Antibody Fv design against a MoaD/ThiS family protein

A leucine on a strand near the target's C terminus sits where the heavy chain (HC) and light chain (LC) of this antibody Fv meet on its surface, close to an acidic loop. The target is a MoaD/ThiS family protein from Xylanibacillus composti. All structures and binding effects here are model predictions, and none should be read as an experimental finding.

Target sequence: MKVMFSANGKLREALKGDVELYIEASSCSLHDAIRLVGEQLQPGQRDLLLDEDQHTVHQHILLAVNDEMVTEDEWLRDGDRISVLMPMAGG

Starting Fv: VH: EVQLVESGGGLVQPGGSLRLSCAASGFDEEQPKMSWVRQAPGKGLEWVATIQVIRGKIYYLDSVKGRFTISRDSSKNTLYLQMNSLRAEDTAVYYCAPRPFLQGSYWGQGTLVTVSS VL: DIQMTQSPSSLSASVGDRVTITCKASQNIIIVLAWYQQKPGKAPKTLIYLASNLNTGVPSRFSGSGSGTDFTLTISSLQPEDFATYFCLQLFSKDWTFGQGTKVEIK

A model of the two together, with the target as the first chain:
């Protein structure tokens, strides 16, 4: 399946724009898709997205699929548009 | 340039029907969500309906469920609101608003629906 | 559904004044809140998205803050073009809810 991954702020810079993610499955969890995107980041940049243990997305990060608020347990389908948003408050 | 043009409003009697249209142009990419929002004269804003374009999920304000139908023509990038069994309390300016969630949403000029005997 | 309570419902202010408008959500919406400006006879205009992010083309005298249930829109130095009605909107749930609006009038 194919999904589009979008972010804002420093995370968007680290990803160098939007990311098309190709997954050899008919569906997967948002958690697993985010871990796959994290593998494209430099080790020092991965902490923008993932907890130090890299088991969960940081709690301050907002997740949306097709502009609806979701948790990382959300199941993805072909064509889904994923948004990962950092609050713009510094820090 | 992004443009949203609503049309199809007018004067209708209670129990009547109208079909609103919103023609969208100038977007760089397909909008994942499109919504209708209304404003009664001298009142605040009220969300009416949303269609999620990619998965086809549809949500309605409780008071319009069963009377209103949101739909989209994928070939024309046009949003519709079919309004049946209209009531006086449906009198409002109706706006379409794609993607209000993230970057600044765009609003059309609205189309007035007046339900009066 | 999530109720949004806006305060005040109206205020009078002079050019140059600092104006503060608040919104309270009936439950935690994190930062999933937007602010809109509406002038008479015109469509709403987006000012702030995700509680604190300034929309493109919006003057820097506008700012948004808050998280959870309490949110604030601030105009640091009111200008003649800022006399309008301001609304908050929660987008956290499927059933979007607007605040009732705050009318800012010239003193």
């Amino acid at each position: 399946m194919k999904v589009m991954f979008s972010a804002n702020g420093k995370l968007r810079e680290a990803l160098k724009g939007d990311v098309e993610l190709y997954i050899e499955a008919s569906s997967c969890s948002l958690h697993d898709a985010i871990r796959l995107v994290g593998e494209q980041l430099q080790p020092g940049q991965r902490d923008l997205l993932l907890d130090e243990d890299q088991h969960t997305v940081h709690q301050h990060i907002l997740l949306a699929v097709n502009d609806e608020m979701v948790t990382e347990d959300e199941w993805l389908r072909d064509g889904d548009r994923i948004s990962v948003l950092m609050p713009m408050a510094g820090g | 340039e992004v443009q949203l043009v609503e049309s199809g409003g007018g004067l209708v009697q209670p129990g009547g029907s109208l079909r609103l249209s919103c023609a969208a142009s100038g977007f760089d990419e397909e909008q994942p969500k499109m919504s209708w929002v209304r404003q009664a004269p001298g009142k605040g804003l009220e969300w009416v309906a949303t269609i999620q374009v990619i998965r086809g999920k549809i949500y309605y304000l409780d008071s319009v469920k069963g009377r209103f139908t949101i739909s989209r023509d994928s070939s024309k990038n046009t949003l519709y609101l079919q309004m049946n069994s209209l009531r006086a309390e449906d009198t409002a300016v109706y706006y379409c608003a794609p993607r209000p969630f993230l970057q600044g949403s765009y609003w059309g000029q609205g189309t007035l629906v007046t339900v009066s005997s | 559904d999530i109720q949004m309570t806006q305060s005040p419902s109206s205020l009078s202010a002079s050019v140059g004044d600092r104006v503060t408008i608040t919104c309270k959500a009936s439950q935690n919406i994190i930062i999933v809140l937007a602010w809109y400006q509406q002038k008479p006879g015109k469509a709403p205009k987006t000012l702030i998205y995700l509680a604190s992010n300034l929309n493109t083309g919006v003057p820097s005298r506008f700012s948004g803050s808050g998280s959870g249930t309490d949110f604030t829109l601030t105009i640091s130095s009111l200008q003649p073009e800022d006399f309008a009605t301001y609304f908050c909107l929660q987008l956290f749930s499927k059933d979007w809810t607007f605040g009732q609006g705050t009318k800012v009038e010239i003193k």

Numbering runs sequentially along each chain. Each step makes one or more replacements in the parent, meaning the best design up to that point.

Step 1. HC E29→Q: predicted affinity stays about level with the parent's. In CDR-H1, E29 forms a salt bridge with target R81, and glutamine makes a hydrogen bond to the same arginine. A neutral polar partner appears to serve as well as a charged one here. The parent stays.

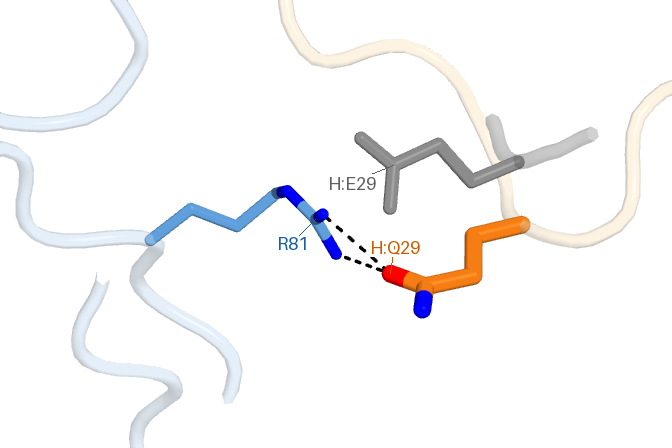
HC E29→Q beside target R81, with the old side chain in gray, the new one in orange and target residues in blue. These views use one predicted model apiece and draw its polar contacts as dashes; the description keeps to bonds found in a majority of the models.

Step 2. The HC Y59→P variant is predicted to bind less strongly than the parent. Y59, in CDR-H2, lies against target E68 and hydrogen bonds to it. With proline, the complex can no longer be placed reliably. Proline removes both ring and hydroxyl and also restricts the backbone, so any of these could be responsible. Y59 stays.

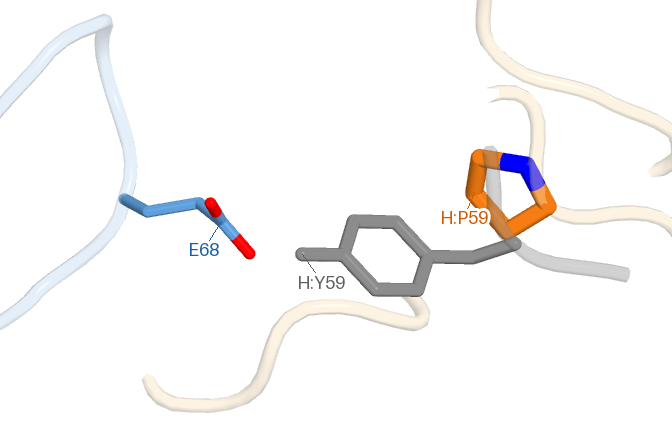
HC Y59→P with target E68.

Step 3. Following HC Y59→F, the target is expected to be bound worse than by the parent. Again the binding geometry is uncertain. Phenylalanine keeps the ring and lacks only the hydroxyl, which suggests that the hydrogen bond to target E68 matters and that a ring alone is a poor partner for this carboxylate. The replacement is dropped.

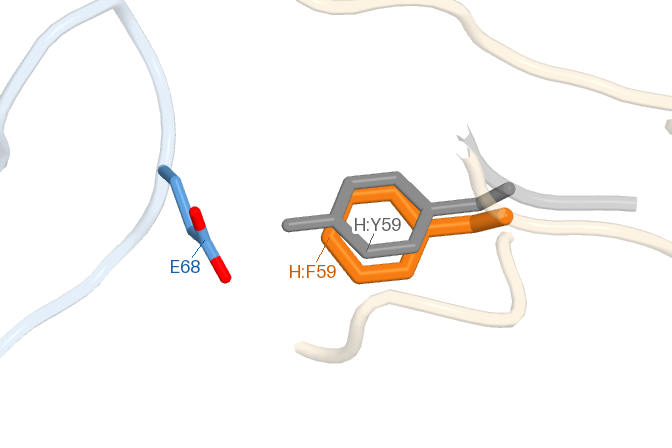
HC Y59→F with target E68.

Step 4. HC Q31→D + HC F101→L + LC I31→F: predicted affinity improves over the parent's. HC position 31, in CDR-H1, has no lasting target contact before or after. In CDR-H3, L101 keeps the phenylalanine's contacts with target D67, M69 and L85 but gives up A64. In CDR-L1, F31 keeps target L62 and P87 and extends to L85 and M86, a nonpolar surface well suited to a broad ring. The unchanged HC L102 also gains target S6, A7 and N8. The wider coverage may explain the gain, though no single replacement can be credited. All three enter the new parent.

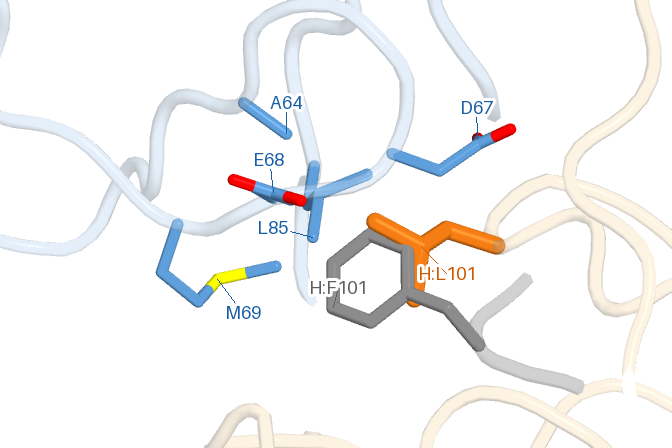
HC F101→L among target A64, D67, E68, M69 and L85.

Step 5. The HC Y59→F + HC P100→I + HC L101→M variant is predicted to bind far less strongly than the parent. No dependable arrangement emerges. In the parent, Y59 bonds to target E68, P100 just brushes D67, and L101 rests on D67, M69 and L85. Y59→F is already unfavorable alone, and losing the proline may loosen CDR-H3, but the shares cannot be separated. None is kept.

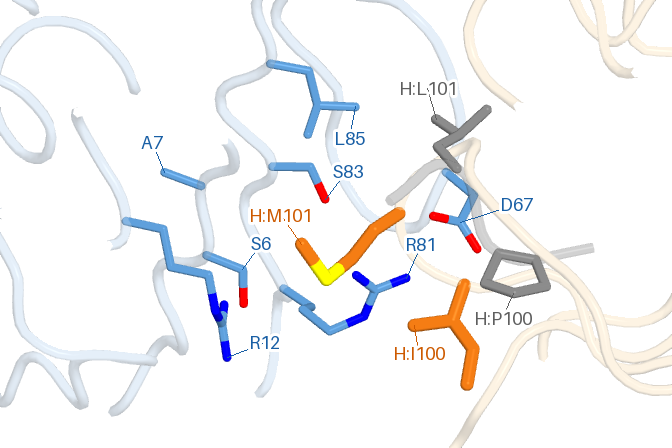
HC P100→I + HC L101→M near target S6, A7, D67, S83 and L85.

Step 6. Following HC R99→K, the target is expected to be bound about as well as by the parent. This CDR-H3 arginine forms a salt bridge with target D67 in the starting design but only grazes it in the current parent, and lysine does likewise. HC Q52 gains a hydrogen bond to target E68 without evident benefit. Either basic residue seems acceptable, and R99 stays.

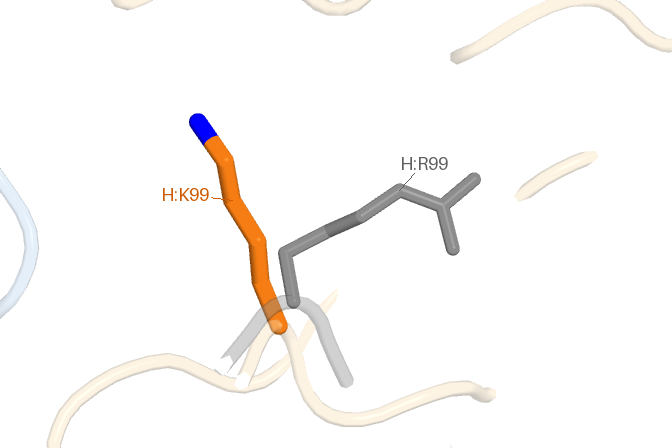
HC R99→K, with no target residue close enough to be drawn.

Step 7. HC L101→T: predicted affinity falls far below the parent's. Leucine spans target D67, M69 and L85, whereas the threonine variant has no trustworthy placement. Threonine is shorter, branches next to the backbone and carries a hydroxyl, so it probably fits poorly against the methionine and leucine. L101 stays.

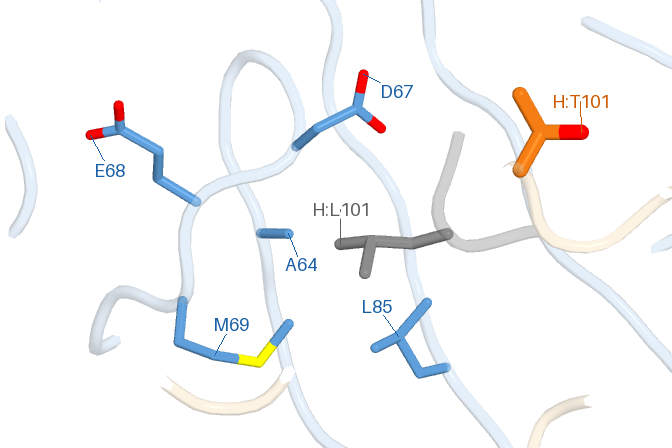
HC L101→T laid onto the parent's pose, with target A64, D67, M69 and L85.

Step 8. The LC N53→T variant is predicted to bind more strongly than the parent. In CDR-L2, asparagine lies against target M88, while threonine only skims it. Less contact does not explain the gain, although taking a polar amide away from a methionine might help. T53 joins the new parent.

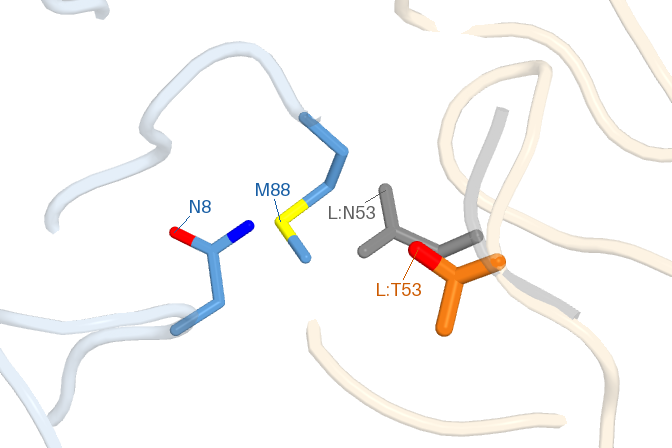
LC N53→T near target N8 and M88.

Step 9. Following HC L101→N, the target is expected to be bound far worse than by the parent. The model finds no convincing fit to replace leucine's contacts with target D67, M69 and L85. Asparagine is close to leucine in shape but polar, so together with the threonine result this points to a need for hydrophobic character. The parent is unchanged.

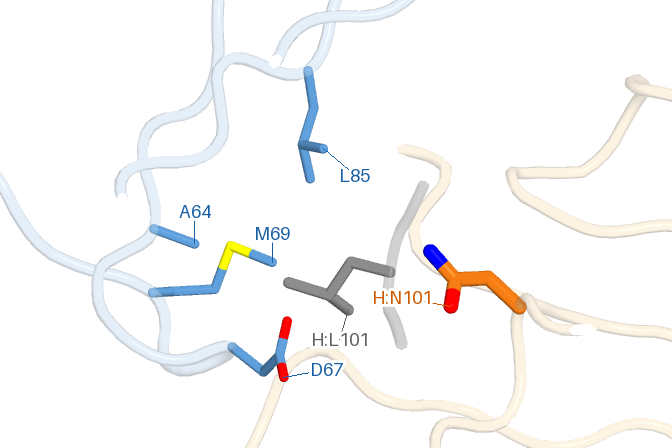
HC L101→N laid onto the parent's pose, with target A64, D67, M69 and L85.

Step 10. HC P32→V + HC L101→V + LC F92→M: predicted affinity is lower than the parent's. HC position 32, in CDR-H1, loses its faint contact with target R81. The shorter V101 still meets target D67 and L85 but misses M69, and in CDR-L3, M92 only grazes the M69 that phenylalanine lies against. Uncovering this methionine from both sides is a plausible cause, but the replacements are not isolated. The set is dropped.

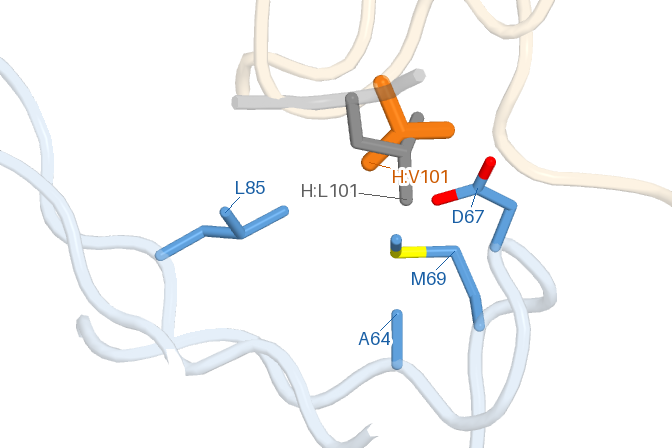
HC L101→V with target A64, D67, M69 and L85.

Step 11. The HC K33→F + LC I30→L + LC F31→Y variant is predicted to bind less strongly than the parent. In CDR-H1, F33 contacts target N66, D67 and E68 but cannot keep lysine's salt bridge to E68. LC L30 meets target L62 as isoleucine does. LC Y31 retains the ring's contacts and adds hydrogen bonds to the backbone of target H60 and L85, while the HC E30 backbone gains one to target R81. Putting a nonpolar ring against an acidic loop may outweigh these additions, though that is not tested alone. None carries forward.

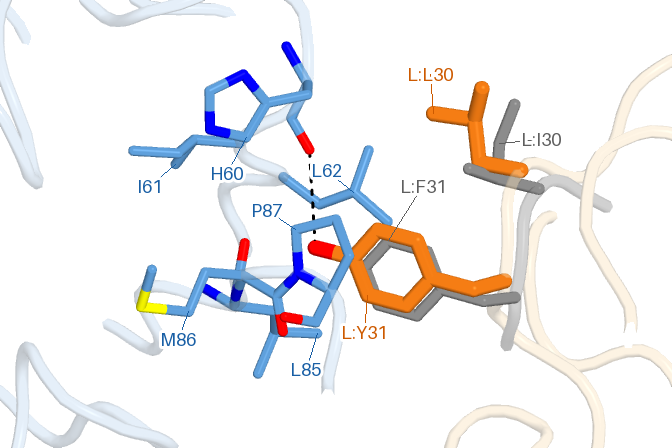
LC I30→L + LC F31→Y with target H60, L62, L85, M86 and P87.

Step 12. Following LC S52→T, the target is expected to be bound about as well as by the parent. Both side chains sit at the rim in CDR-L2, in marginal contact with target M88. The extra methyl group seems to have little to gain or disturb, and S52 stays.

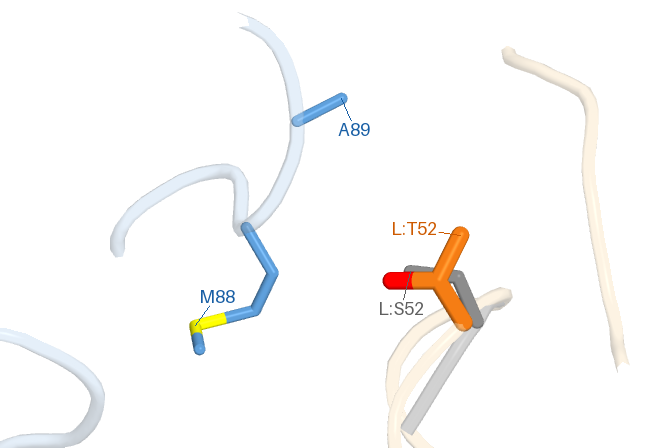
LC S52→T near target M88 and A89.

Step 13. HC L102→N: predicted affinity drops relative to the parent's. This CDR-H3 leucine covers target S6, A7, N8, S83 and L85. Asparagine keeps L85 and hydrogen bonds to the A7 backbone, but loses the rest. Elsewhere, LC S52 gains a bond to the target M88 backbone and LC F92 loses target M69. The new hydrogen bonds apparently do not repay the lost packing, so L102 stays.

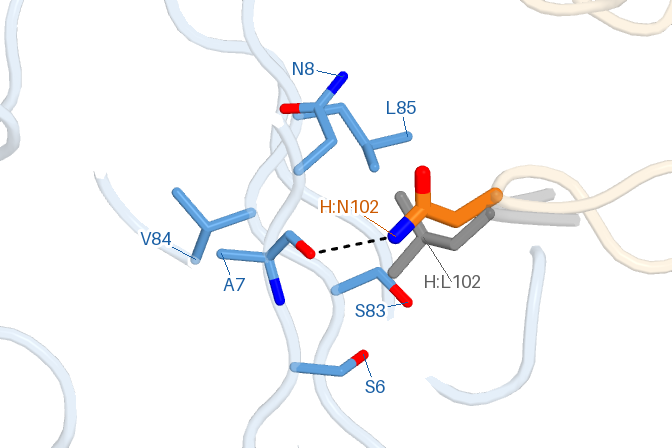
HC L102→N with target S6, A7, N8, S83 and L85.

Step 14. The HC K57→G + HC L101→I + HC L102→Y variant is predicted to bind far less strongly than the parent. Its position on the target is unresolved. Glycine removes the CDR-H2 lysine that forms a salt bridge with target E68, while the two leucines on target L85 become a differently branched residue and a much larger one. Lost charge pairing and poor fit are both possible causes. All are discarded.

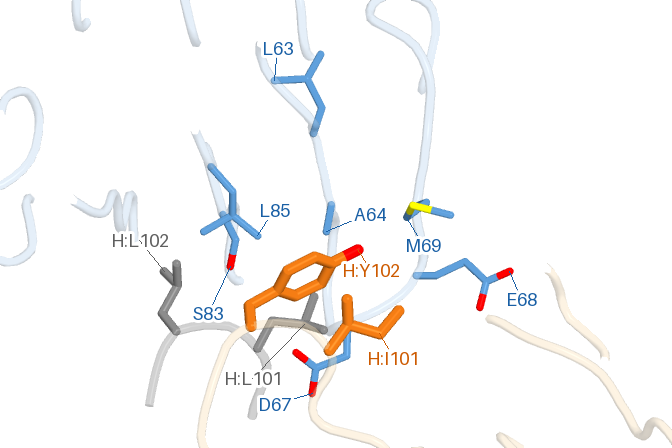
HC L101→I + HC L102→Y near target A64, D67, M69, S83 and L85.

Step 15. Following LC L91→F, the target is expected to be bound far worse than by the parent. L91, in CDR-L3, has no persistent target contact. Phenylalanine just reaches target D67, and the Fv shifts. HC Q52 gains a hydrogen bond to target N66 and HC R99 a salt bridge to D67, but HC I54 loses N66, HC L101 loses M69 and HC L102 loses S6. The larger ring probably displaces neighboring loops, so even a residue away from the target can affect the fit. L91 stays.

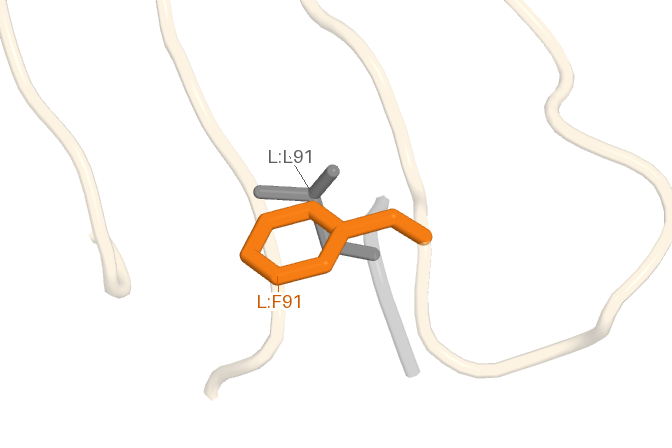
LC L91→F, with no target residue close enough to be drawn.

Step 16. LC V32→R: predicted affinity is far below the parent's. This CDR-L1 valine sits against target M69, and with arginine no credible complex is modelled. A long, charged side chain is likely both too large and too polar for this spot. V32 stays.

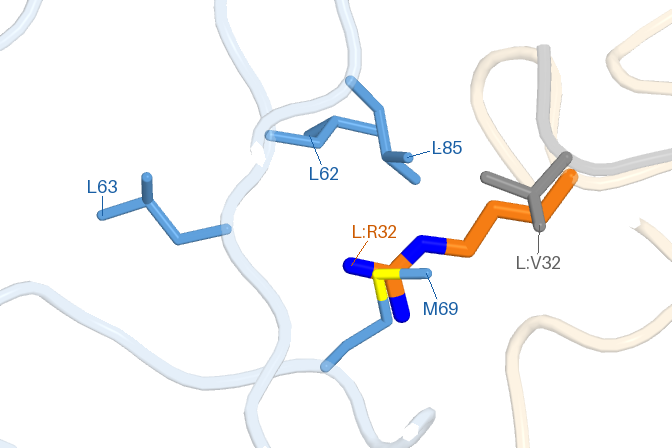
LC V32→R laid onto the parent's pose, with target L62, L63, M69 and L85.

Step 17. The HC D31→T + HC L101→F + LC F31→P variant is predicted to bind less strongly than the parent. HC position 31 loses a slight contact with target R81, and HC F101 meets target D67 and L85 but not M69. LC P31 keeps target L62 and P87 while giving up L85 and M86. HC K33 also loses its salt bridge to target E68, and HC L102 loses S6 and A7. This undoes much of the coverage gained in step 4, again without singling out one replacement. The parent stays.

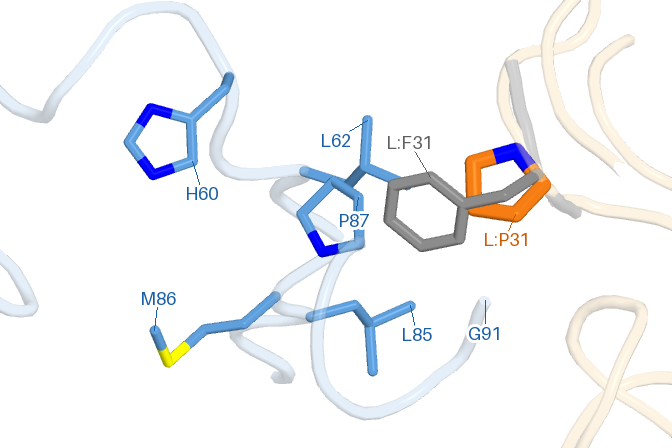
LC F31→P with target H60, L62, L85, M86 and P87.

Step 18. Following LC I30→G, the target is expected to be bound better than by the parent. In CDR-L1, isoleucine rests on target L62, which glycine hardly reaches. HC P32 gains target D67, while HC K33 loses its salt bridge to target E68 and HC L101 loses M69. These contacts do not account for the gain; glycine may simply let the loop settle more easily. G30 is kept.

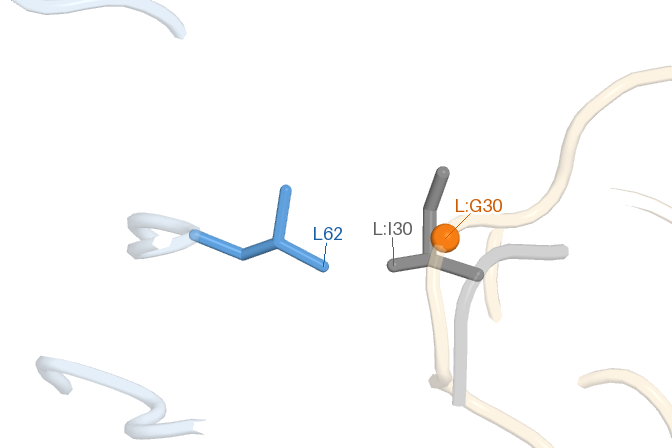
LC I30→G beside target L62.

The best design overall carries HC Q31→D + HC F101→L + LC I30→G + LC I31→F + LC N53→T. It is predicted to bind far better than the starting Fv, and its interface is modelled with confidence.

Final Fv: VH: EVQLVESGGGLVQPGGSLRLSCAASGFDEEDPKMSWVRQAPGKGLEWVATIQVIRGKIYYLDSVKGRFTISRDSSKNTLYLQMNSLRAEDTAVYYCAPRPLLQGSYWGQGTLVTVSS VL: DIQMTQSPSSLSASVGDRVTITCKASQNIGFVLAWYQQKPGKAPKTLIYLASTLNTGVPSRFSGSGSGTDFTLTISSLQPEDFATYFCLQLFSKDWTFGQGTKVEIK

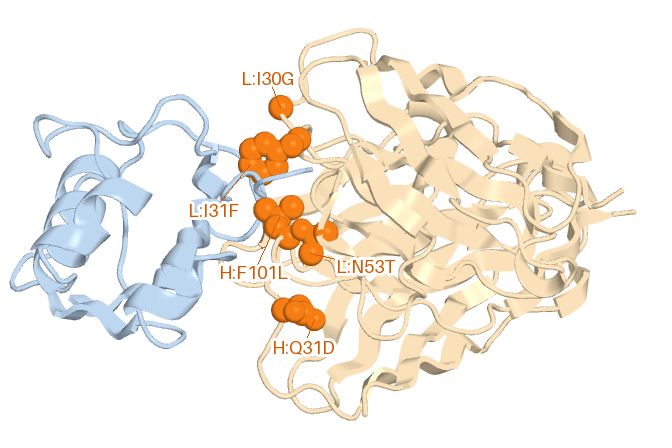
The whole final complex, with the target in pale blue, the binder in pale orange and side chains that differ from the start as orange spheres.

For this target, the predictions favor nonpolar coverage around its L85 and M69. Leucine suits HC 101, against target D67 and L85, and HC 102, between target L85 and the S6 to N8 stretch. LC F31 spreads over target L62, L85, M86 and P87, though it is only tested alongside other replacements. LC V32 and LC F92 cover target M69.

At the acidic loop, the predictions favor polar partners, most clearly the hydroxyl of HC Y59 for target E68. HC K57 pairs with that glutamate, HC K33 bonds to the target D67 backbone, and HC R55 pairs with target D80 nearby, though none of these is varied alone. At the rim, LC G30 and LC T53 are preferred despite making less contact, and conservative replacements at HC 29, HC 99 and LC 52 change little.

The predictions argue against polar residues at HC 101 or 102, loss of the HC Y59 hydroxyl, a large charged residue at LC 32 and a bulky ring at LC 91. They also give no reason to trade existing packing for extra hydrogen bonds.